Designing a minibinder against a glycosyl transferase family 28 protein

The starting design is a 70-residue minibinder that rests its strands and helices against a glycosyl transferase family 28 C-terminal domain-containing protein from Eubacteriales. All structures and binding outcomes here are computed estimates, and none has been measured.

Target sequence: MIFVTLGTQKFQMNRLVQAVDRLAAQCKESFYIQTGNSSYRPKHCEYMKFLNSEEYLQKITECSVLITHAGVGSIVSGLQADKPVIVVPRLAKYREHVDDHQRDIAEAFAQKHCVRCCMDLENLEEDIQRAKKEVFEPLDEKGGNVENIILDFMNMFSEP

Starting binder: NYKGMKILDADHAYSEYENGIQVHTFEIEVEYKGYIYAVDLSISSKTISKLTLDRLYELVYDEFEKEYLQ

Folding the sequences together gives this model.
Amino acid sequence: MIFVTLGTQKFQMNRLVQAVDRLAAQCKESFYIQTGNSSYRPKHCEYMKFLNSEEYLQKITECSVLITHAGVGSIVSGLQADKPVIVVPRLAKYREHVDDHQRDIAEAFAQKHCVRCCMDLENLEEDIQRAKKEVFEPLDEKGGNVENIILDFMNMFSEP
Amino acid sequence: NYKGMKILDADHAYSEYENGIQVHTFEIEVEYKGYIYAVDLSISSKTISKLTLDRLYELVYDEFEKEYLQ
Repeated sequence: MIFVTLGTQKFQMNRLVQAVDRLAAQCKESFYIQTGNSSYRPKHCEYMKFLNSEEYLQKITECSVLITHAGVGSIVSGLQADKPVIVVPRLAKYREHVDDHQRDIAEAFAQKHCVRCCMDLENLEEDIQRAKKEVFEPLDEKGGNVENIILDFMNMFSEP
Repeated sequence: NYKGMKILDADHAYSEYENGIQVHTFEIEVEYKGYIYAVDLSISSKTISKLTLDRLYELVYDEFEKEYLQ
């Protein structure tokens, strides 16, 4: 089962839900989507808008691959569970967020070779197959403290 | 943990300019006594430049307490 999470942001990210739903219609892979506030209702995937902490952990544990928006919390959750993580950043041009800060988050994790970044959803099926075979660098315990990662993220908004 | 609260996630919600100073609003997720809460924190670029983990927890807890504990 592939777990797909869009997080809890108030912005739509139907671009990802629709791409996953099309792929689920074509493939034997089983997908589960946490759609959050996104309005598109999958036709070929199981989904829920929101999961509690226990349900979320269960989906992380069960999955063979995590596909996530570039939220720090959800990326770290997948890495701490030793899962292949594909990151699809929310982009302002699609009205998925107010700015492109998730692109910077995705790039930071990708530069550490911890995740695979998917910037073009036409490549999503290929990225899934590659992520299953790829050897990722582990999240360092010192660098894996979510609180320090959050502080580093917030410092992107510091005074120049 | 700070006073029984744990910060789980942060997301940037929007920014504003006021008098040449950027103020950023973040949505912070916290856990408190087994439940998850969302807390909005508005913070200037100048304050962020001096931000420590201890200070972040103080700021977030103050907002959490105002919204959920009072």

The binder's first strand reaches a polar patch formed by target Gln9, His97 and His101. Its second strand and helices lie along the target helix bearing Leu151, Phe153, Met154 and Phe157, and along the tail beyond it. Below, residues belong to the binder unless marked as the target's.

Problem 1. Ala13 grazes target Val98, while Ser45 hydrogen-bonds to the backbone of target Phe157 and Glu159. What is the expected outcome of serine in place of Ala13 and alanine in place of Ser45?

Solution. Probably unchanged binding, so the starting design remains the running best. Ser13 still grazes target Val98, and Ala45 touches target Glu159 without the hydrogen bonds, which suggests they are dispensable.

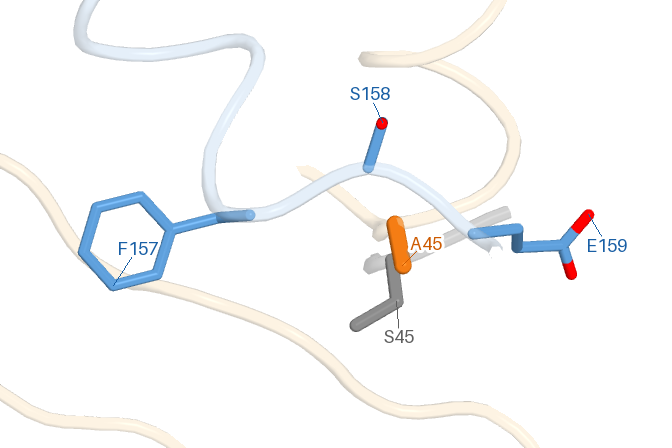
Alanine in place of Ser45 beside target Phe157, Ser158 and Glu159, with the old side chain gray, the new one orange and the target blue. Only one of the repeated predictions is pictured each time, with dashes for its possible hydrogen bonds; the discussion ignores those that don't recur across predictions.

Problem 2. Asp11 hydrogen-bonds to target Gln9, His97 and His101, and Tyr57 to target Glu147. How would you rate leucine in place of Asp11 with threonine in place of Tyr57?

Solution. Harmful to predicted binding, most likely. Leu11 touches target Gln9 and Gln102, but its side chain cannot hydrogen-bond, and Thr57 makes no lasting contact. Either loss of polar pairing could be responsible.

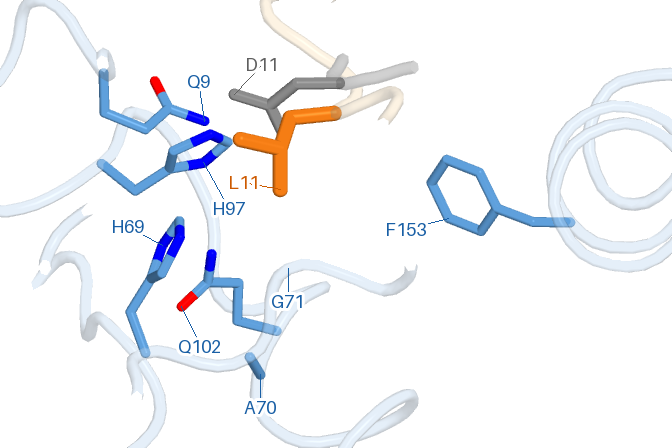
Leucine in place of Asp11, near target Gln9, His97 and Gln102.

Problem 3. Asp9 hydrogen-bonds to the backbone of target Gly73, and Phe26 nestles against target Phe153, Met154 and Phe157. Do glutamine in place of Asp9 and arginine in place of Phe26 reduce affinity?

Solution. Yes, predicted affinity falls sharply, and the binder can no longer be placed reliably. A charge in the hydrophobic cluster is a plausible cause, though Gln9 may contribute.

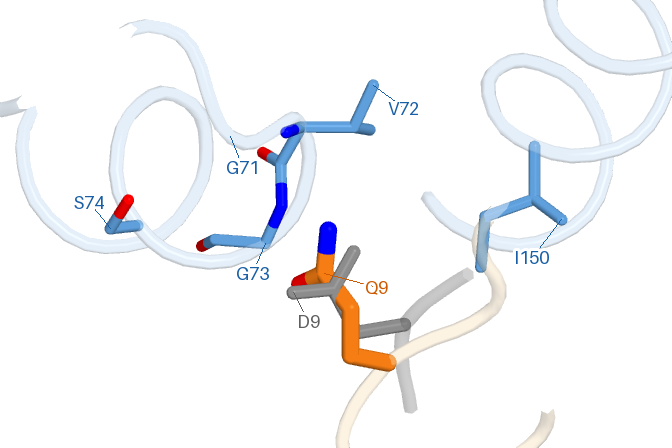
Glutamine in place of Asp9, overlaid on the earlier design's pose near target Val72 and Gly73.

Problem 4. His24 touches target Phe157 and hydrogen-bonds to its backbone, while Glu31 has no stable partner. Is a variant with lysine in place of His24 and aspartate in place of Glu31 likely to gain or lose affinity?

Solution. It is predicted to gain, and becomes the running best. Lys24 still lies against target Phe157, and both Asp31 and the Gly34 backbone hydrogen-bond to target Ser53. This new attachment may outweigh the hydrogen bonds lost around the target's tail.

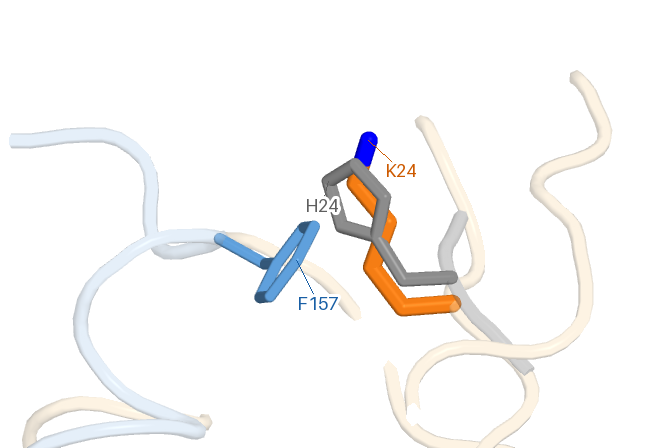
Lysine in place of His24, beside target Phe157.

Problem 5. Phe26 sits against target Phe153, Met154 and Phe157, and Leu53 against target Glu147 and Leu151. What would you expect from arginine in place of Phe26 and alanine in place of Leu53?

Solution. Expect much weaker binding, with no dependable modelled arrangement. Both variants containing Arg26 fare badly, which points to that charge, although shortening Leu53 could also cost hydrophobic contact.

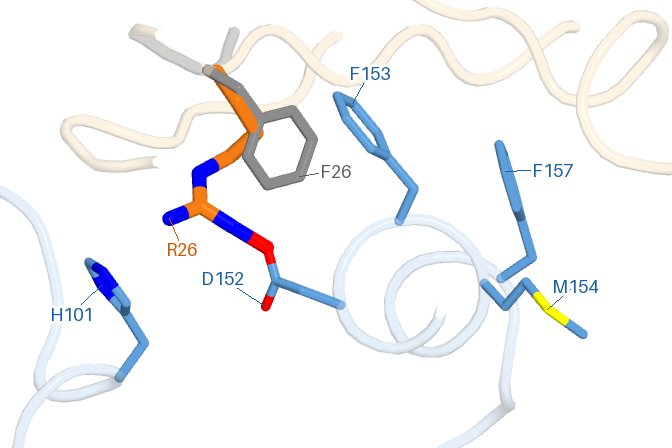
Arginine in place of Phe26, near target Phe153, Met154 and Phe157.

Problem 6. Tyr14 makes no consistent contact, and Tyr35 leans on target Asn52. What is the expected outcome of glycine in place of Tyr14 and asparagine in place of Tyr35?

Solution. Improved binding is predicted, and both mutations join the running best. Gly14 only brushes target Val98, as Asn35 does target Asn52. Ser45 gains contact with target Ser158, but the contacts do not clearly explain the improvement.

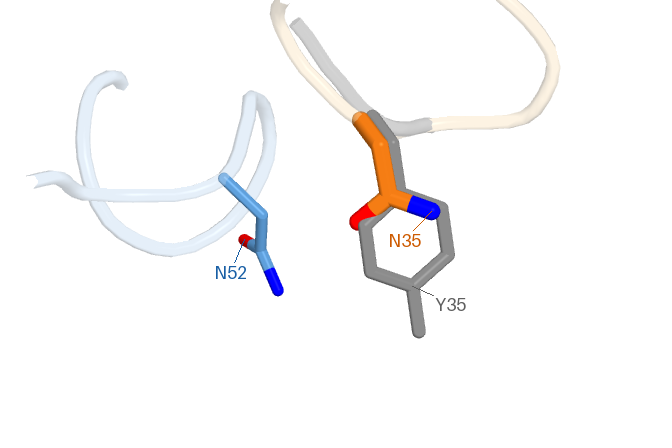
Asparagine in place of Tyr35, beside target Asn52.

Problem 7. Asp11 bonds to the target's polar patch, and Leu56 rests on target Met154. How would you rate glutamate in place of Asp11 with arginine in place of Leu56?

Solution. Very harmful, by prediction. Glu11 trades a hydrogen bond with target His101 for one with target Gln102, and Arg56 bonds to target Asn155 and the backbone of target Leu151. These bonds apparently cannot make up for lost hydrophobic contact, including that of Phe26 with target Phe153.

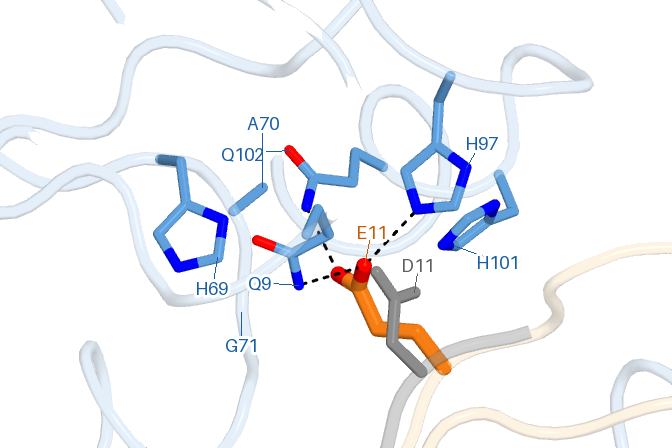
Glutamate in place of Asp11, among target Gln9, His97, His101 and Gln102.

Problem 8. With Asp11 again at the polar patch and Leu56 on target Met154, do glutamine in place of Asp11 and isoleucine in place of Leu56 reduce affinity?

Solution. Yes, computed affinity decreases. Gln11 hydrogen-bonds to target His101 and Gln102 but not to target Gln9 or His97, and Ile56 only skims target Leu151 and Met154. Even similar side chains may lack the charge or shape these sites need.

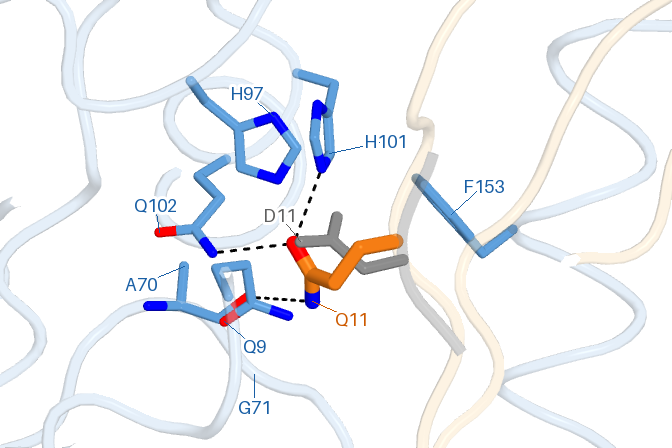
Glutamine in place of Asp11, among target Gln9, His97, His101 and Gln102.

Problem 9. Ala10 fits against target Phe153 and Met154, and Asp40 lightly touches target Lys10. Is a variant with leucine in place of Ala10 and proline in place of Asp40 likely to gain or lose affinity?

Solution. It is predicted to lose a great deal. Leu10 also reaches target Ile150, but Phe26 loses target Phe153, and Pro40 has no stable partner. Leucine may crowd the cluster, while proline, lacking a backbone amide hydrogen, may disrupt the binder's third strand.

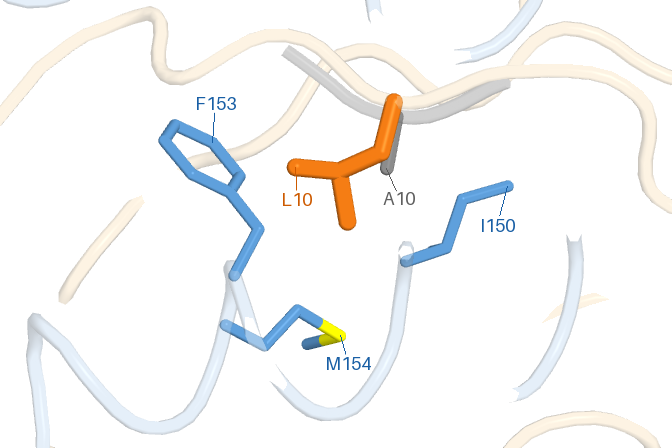
Leucine in place of Ala10, near target Ile150, Phe153 and Met154.

Problem 10. Ile7 grazes target Val146, Glu147 and Ile150, and Leu56 meets target Met154. What would you expect from phenylalanine in place of Ile7 and glycine in place of Leu56?

Solution. Expect far weaker binding. No trustworthy placement emerges, so contacts cannot show why. Glycine removes a hydrophobic side chain and may loosen the binder's second helix, and the bulky phenylalanine may not fit.

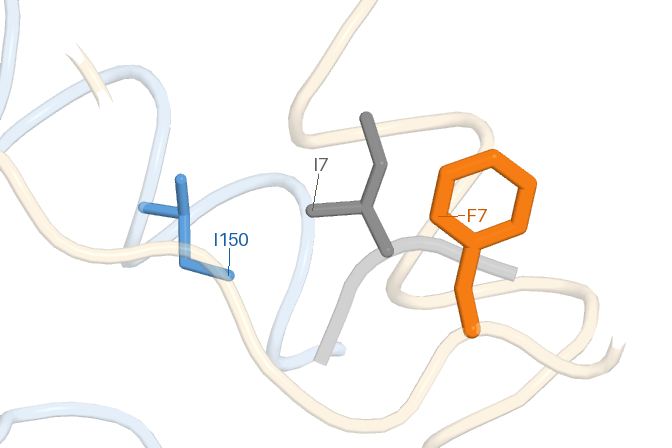
Phenylalanine in place of Ile7, overlaid on the earlier design's pose beside target Ile150.

Problem 11. Leu51 touches target Leu151, and Leu56 touches target Met154. What is the expected outcome of methionine in place of Leu51 and alanine in place of Leu56?

Solution. Greatly diminished binding is predicted. Met51 reaches target Leu151 and Met154, while Ala56 falls out of steady contact. A flexible methionine on a loop seems a poor substitute for a leucine held by a helix.

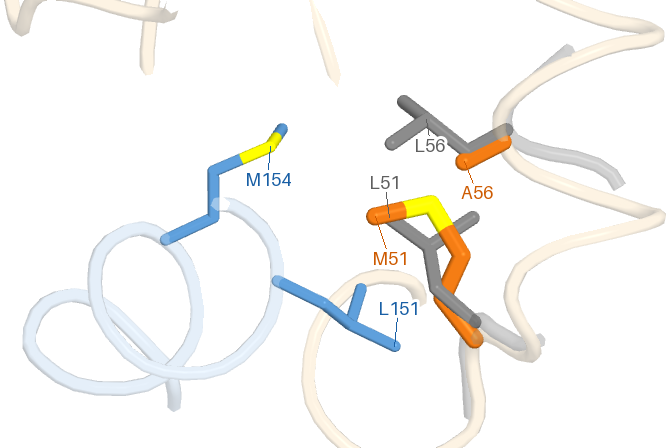
Methionine in place of Leu51 and alanine in place of Leu56, near target Leu151 and Met154.

Problem 12. His12 lies against target His101 and Phe157, and Gln22 brushes target Glu159. How would you rate proline in place of His12 with lysine in place of Gln22?

Solution. Most likely harmful to modelled binding. Pro12 keeps those neighbours and adds target Phe153, and Lys22 grazes target Pro160, but Phe26, Glu29 and Ile36 lose contacts. Proline may distort the first strand and shift the sheet.

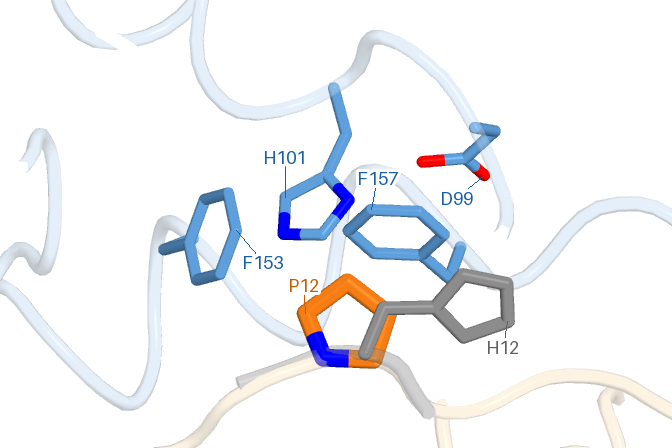
Proline in place of His12, near target His101, Phe153 and Phe157.

Problem 13. Lys24 lies along target Phe157, and Asn35 just reaches target Asn52. Do leucine in place of Lys24 and isoleucine in place of Asn35 reduce affinity?

Solution. Yes, predicted affinity drops. Leu24 retains target Phe157, though Ile48 loses it, and Ile35 only skims target Ser53. The extra hydrophobicity seems to buy nothing, but these small changes leave the cause unclear.

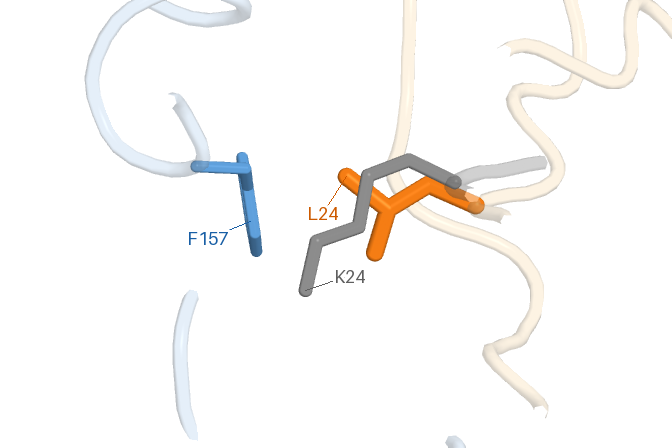
Leucine in place of Lys24, beside target Phe157.

Problem 14. Asp11 bonds to the polar patch, and Leu51 rests on target Leu151. Is a variant with methionine in place of Asp11 and aspartate in place of Leu51 likely to gain or lose affinity?

Solution. A large loss is predicted. Met11 occupies the patch without hydrogen bonds, and Asp51 hardly reaches target Leu151. Both look mismatched, with a nonpolar group among polar partners and a charge beside a leucine.

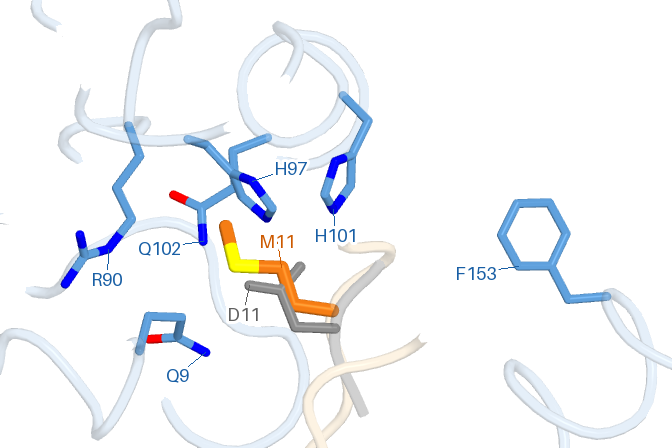
Methionine in place of Asp11, among target Gln9, His97, His101 and Gln102.

Problem 15. Phe26 contacts target Phe153, Met154 and Phe157, and Asn35 brushes target Asn52. What would you expect from methionine in place of Phe26 and tyrosine in place of Asn35?

Solution. Expect much weaker binding. Met26 keeps only target Met154, while Tyr35 settles back against target Asn52. Lost aromatic packing is a likely cause, although the restored tyrosine may share responsibility.

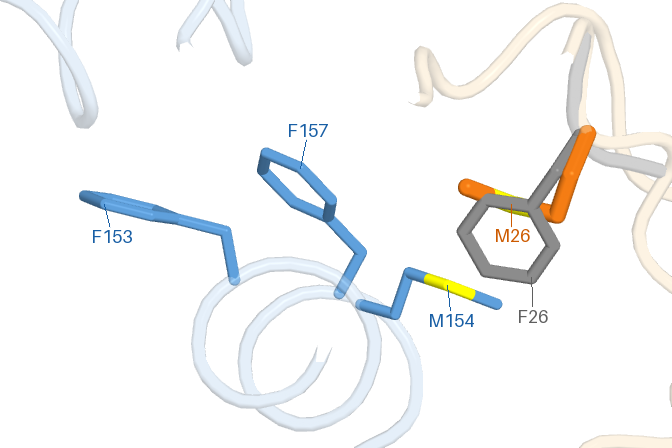
Methionine in place of Phe26, near target Phe153, Met154 and Phe157.

Problem 16. His12 touches target His101 and Phe157, while Ser45 touches target Ser158 and hydrogen-bonds to target Glu159. What is the expected outcome of tyrosine in place of His12 and valine in place of Ser45?

Solution. Improved binding is predicted, making this the running best. Tyr12 adds contact with target Val98 and Asp99, and Val45 lies along target Ser158, Glu159 and Pro160. Asp11 gains a hydrogen bond to target Gln102, and Lys24 to the backbone of target Glu159. Broader packing may explain the gain, though neither mutation is tested alone.

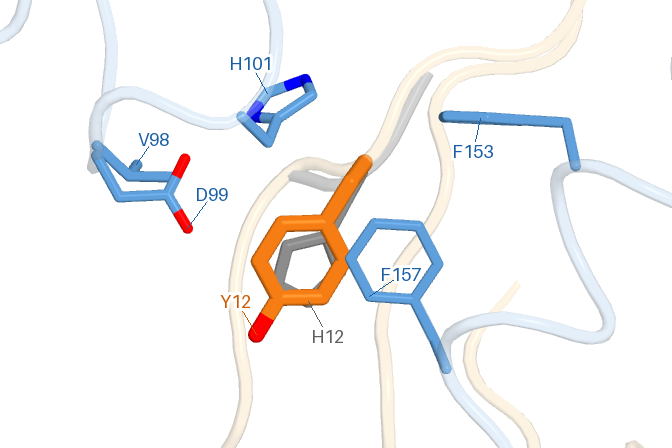
Tyrosine in place of His12, near target Val98, Asp99, His101 and Phe157.

This variant is the overall best, with a confidently modelled interface and far better predicted binding than the start. It carries Tyr12, Gly14, Lys24, Asp31, Asn35 and Val45.

Final binder: NYKGMKILDADYAGSEYENGIQVKTFEIEVDYKGNIYAVDLSISVKTISKLTLDRLYELVYDEFEKEYLQ

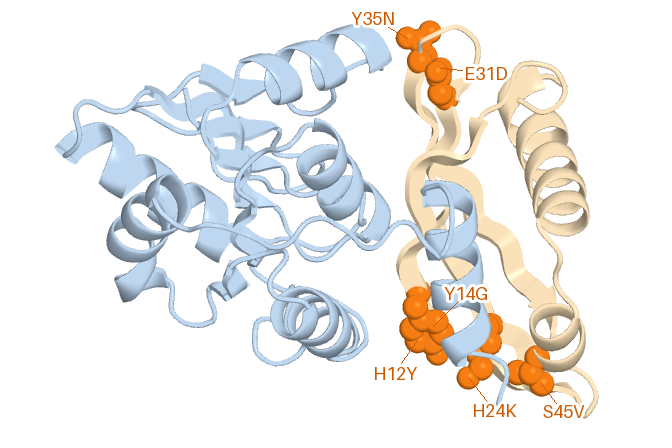
The final complex, with the target pale blue, the binder pale orange and side chains that differ from the start as orange spheres.

Because the mutations come in pairs, lessons about single positions are inferences. The predictions favor hydrophobic cover for the target helix bearing Met154 and Phe157: an aromatic ring at binder position 26, leucines at 51 and 56, and probably a small residue at 10. At the polar patch they favor the short, charged Asp11, since every variant replacing it fares worse.

Around this core, the favored design has Tyr12 spanning target Val98 and Phe157, Lys24 and Val45 along the target's tail, Asp31 bonded to target Ser53, and Tyr57 bonded to target Glu147. The predictions argue against charges at binder positions 26, 51 and 56, against shrinking Leu56, and against prolines in the strands.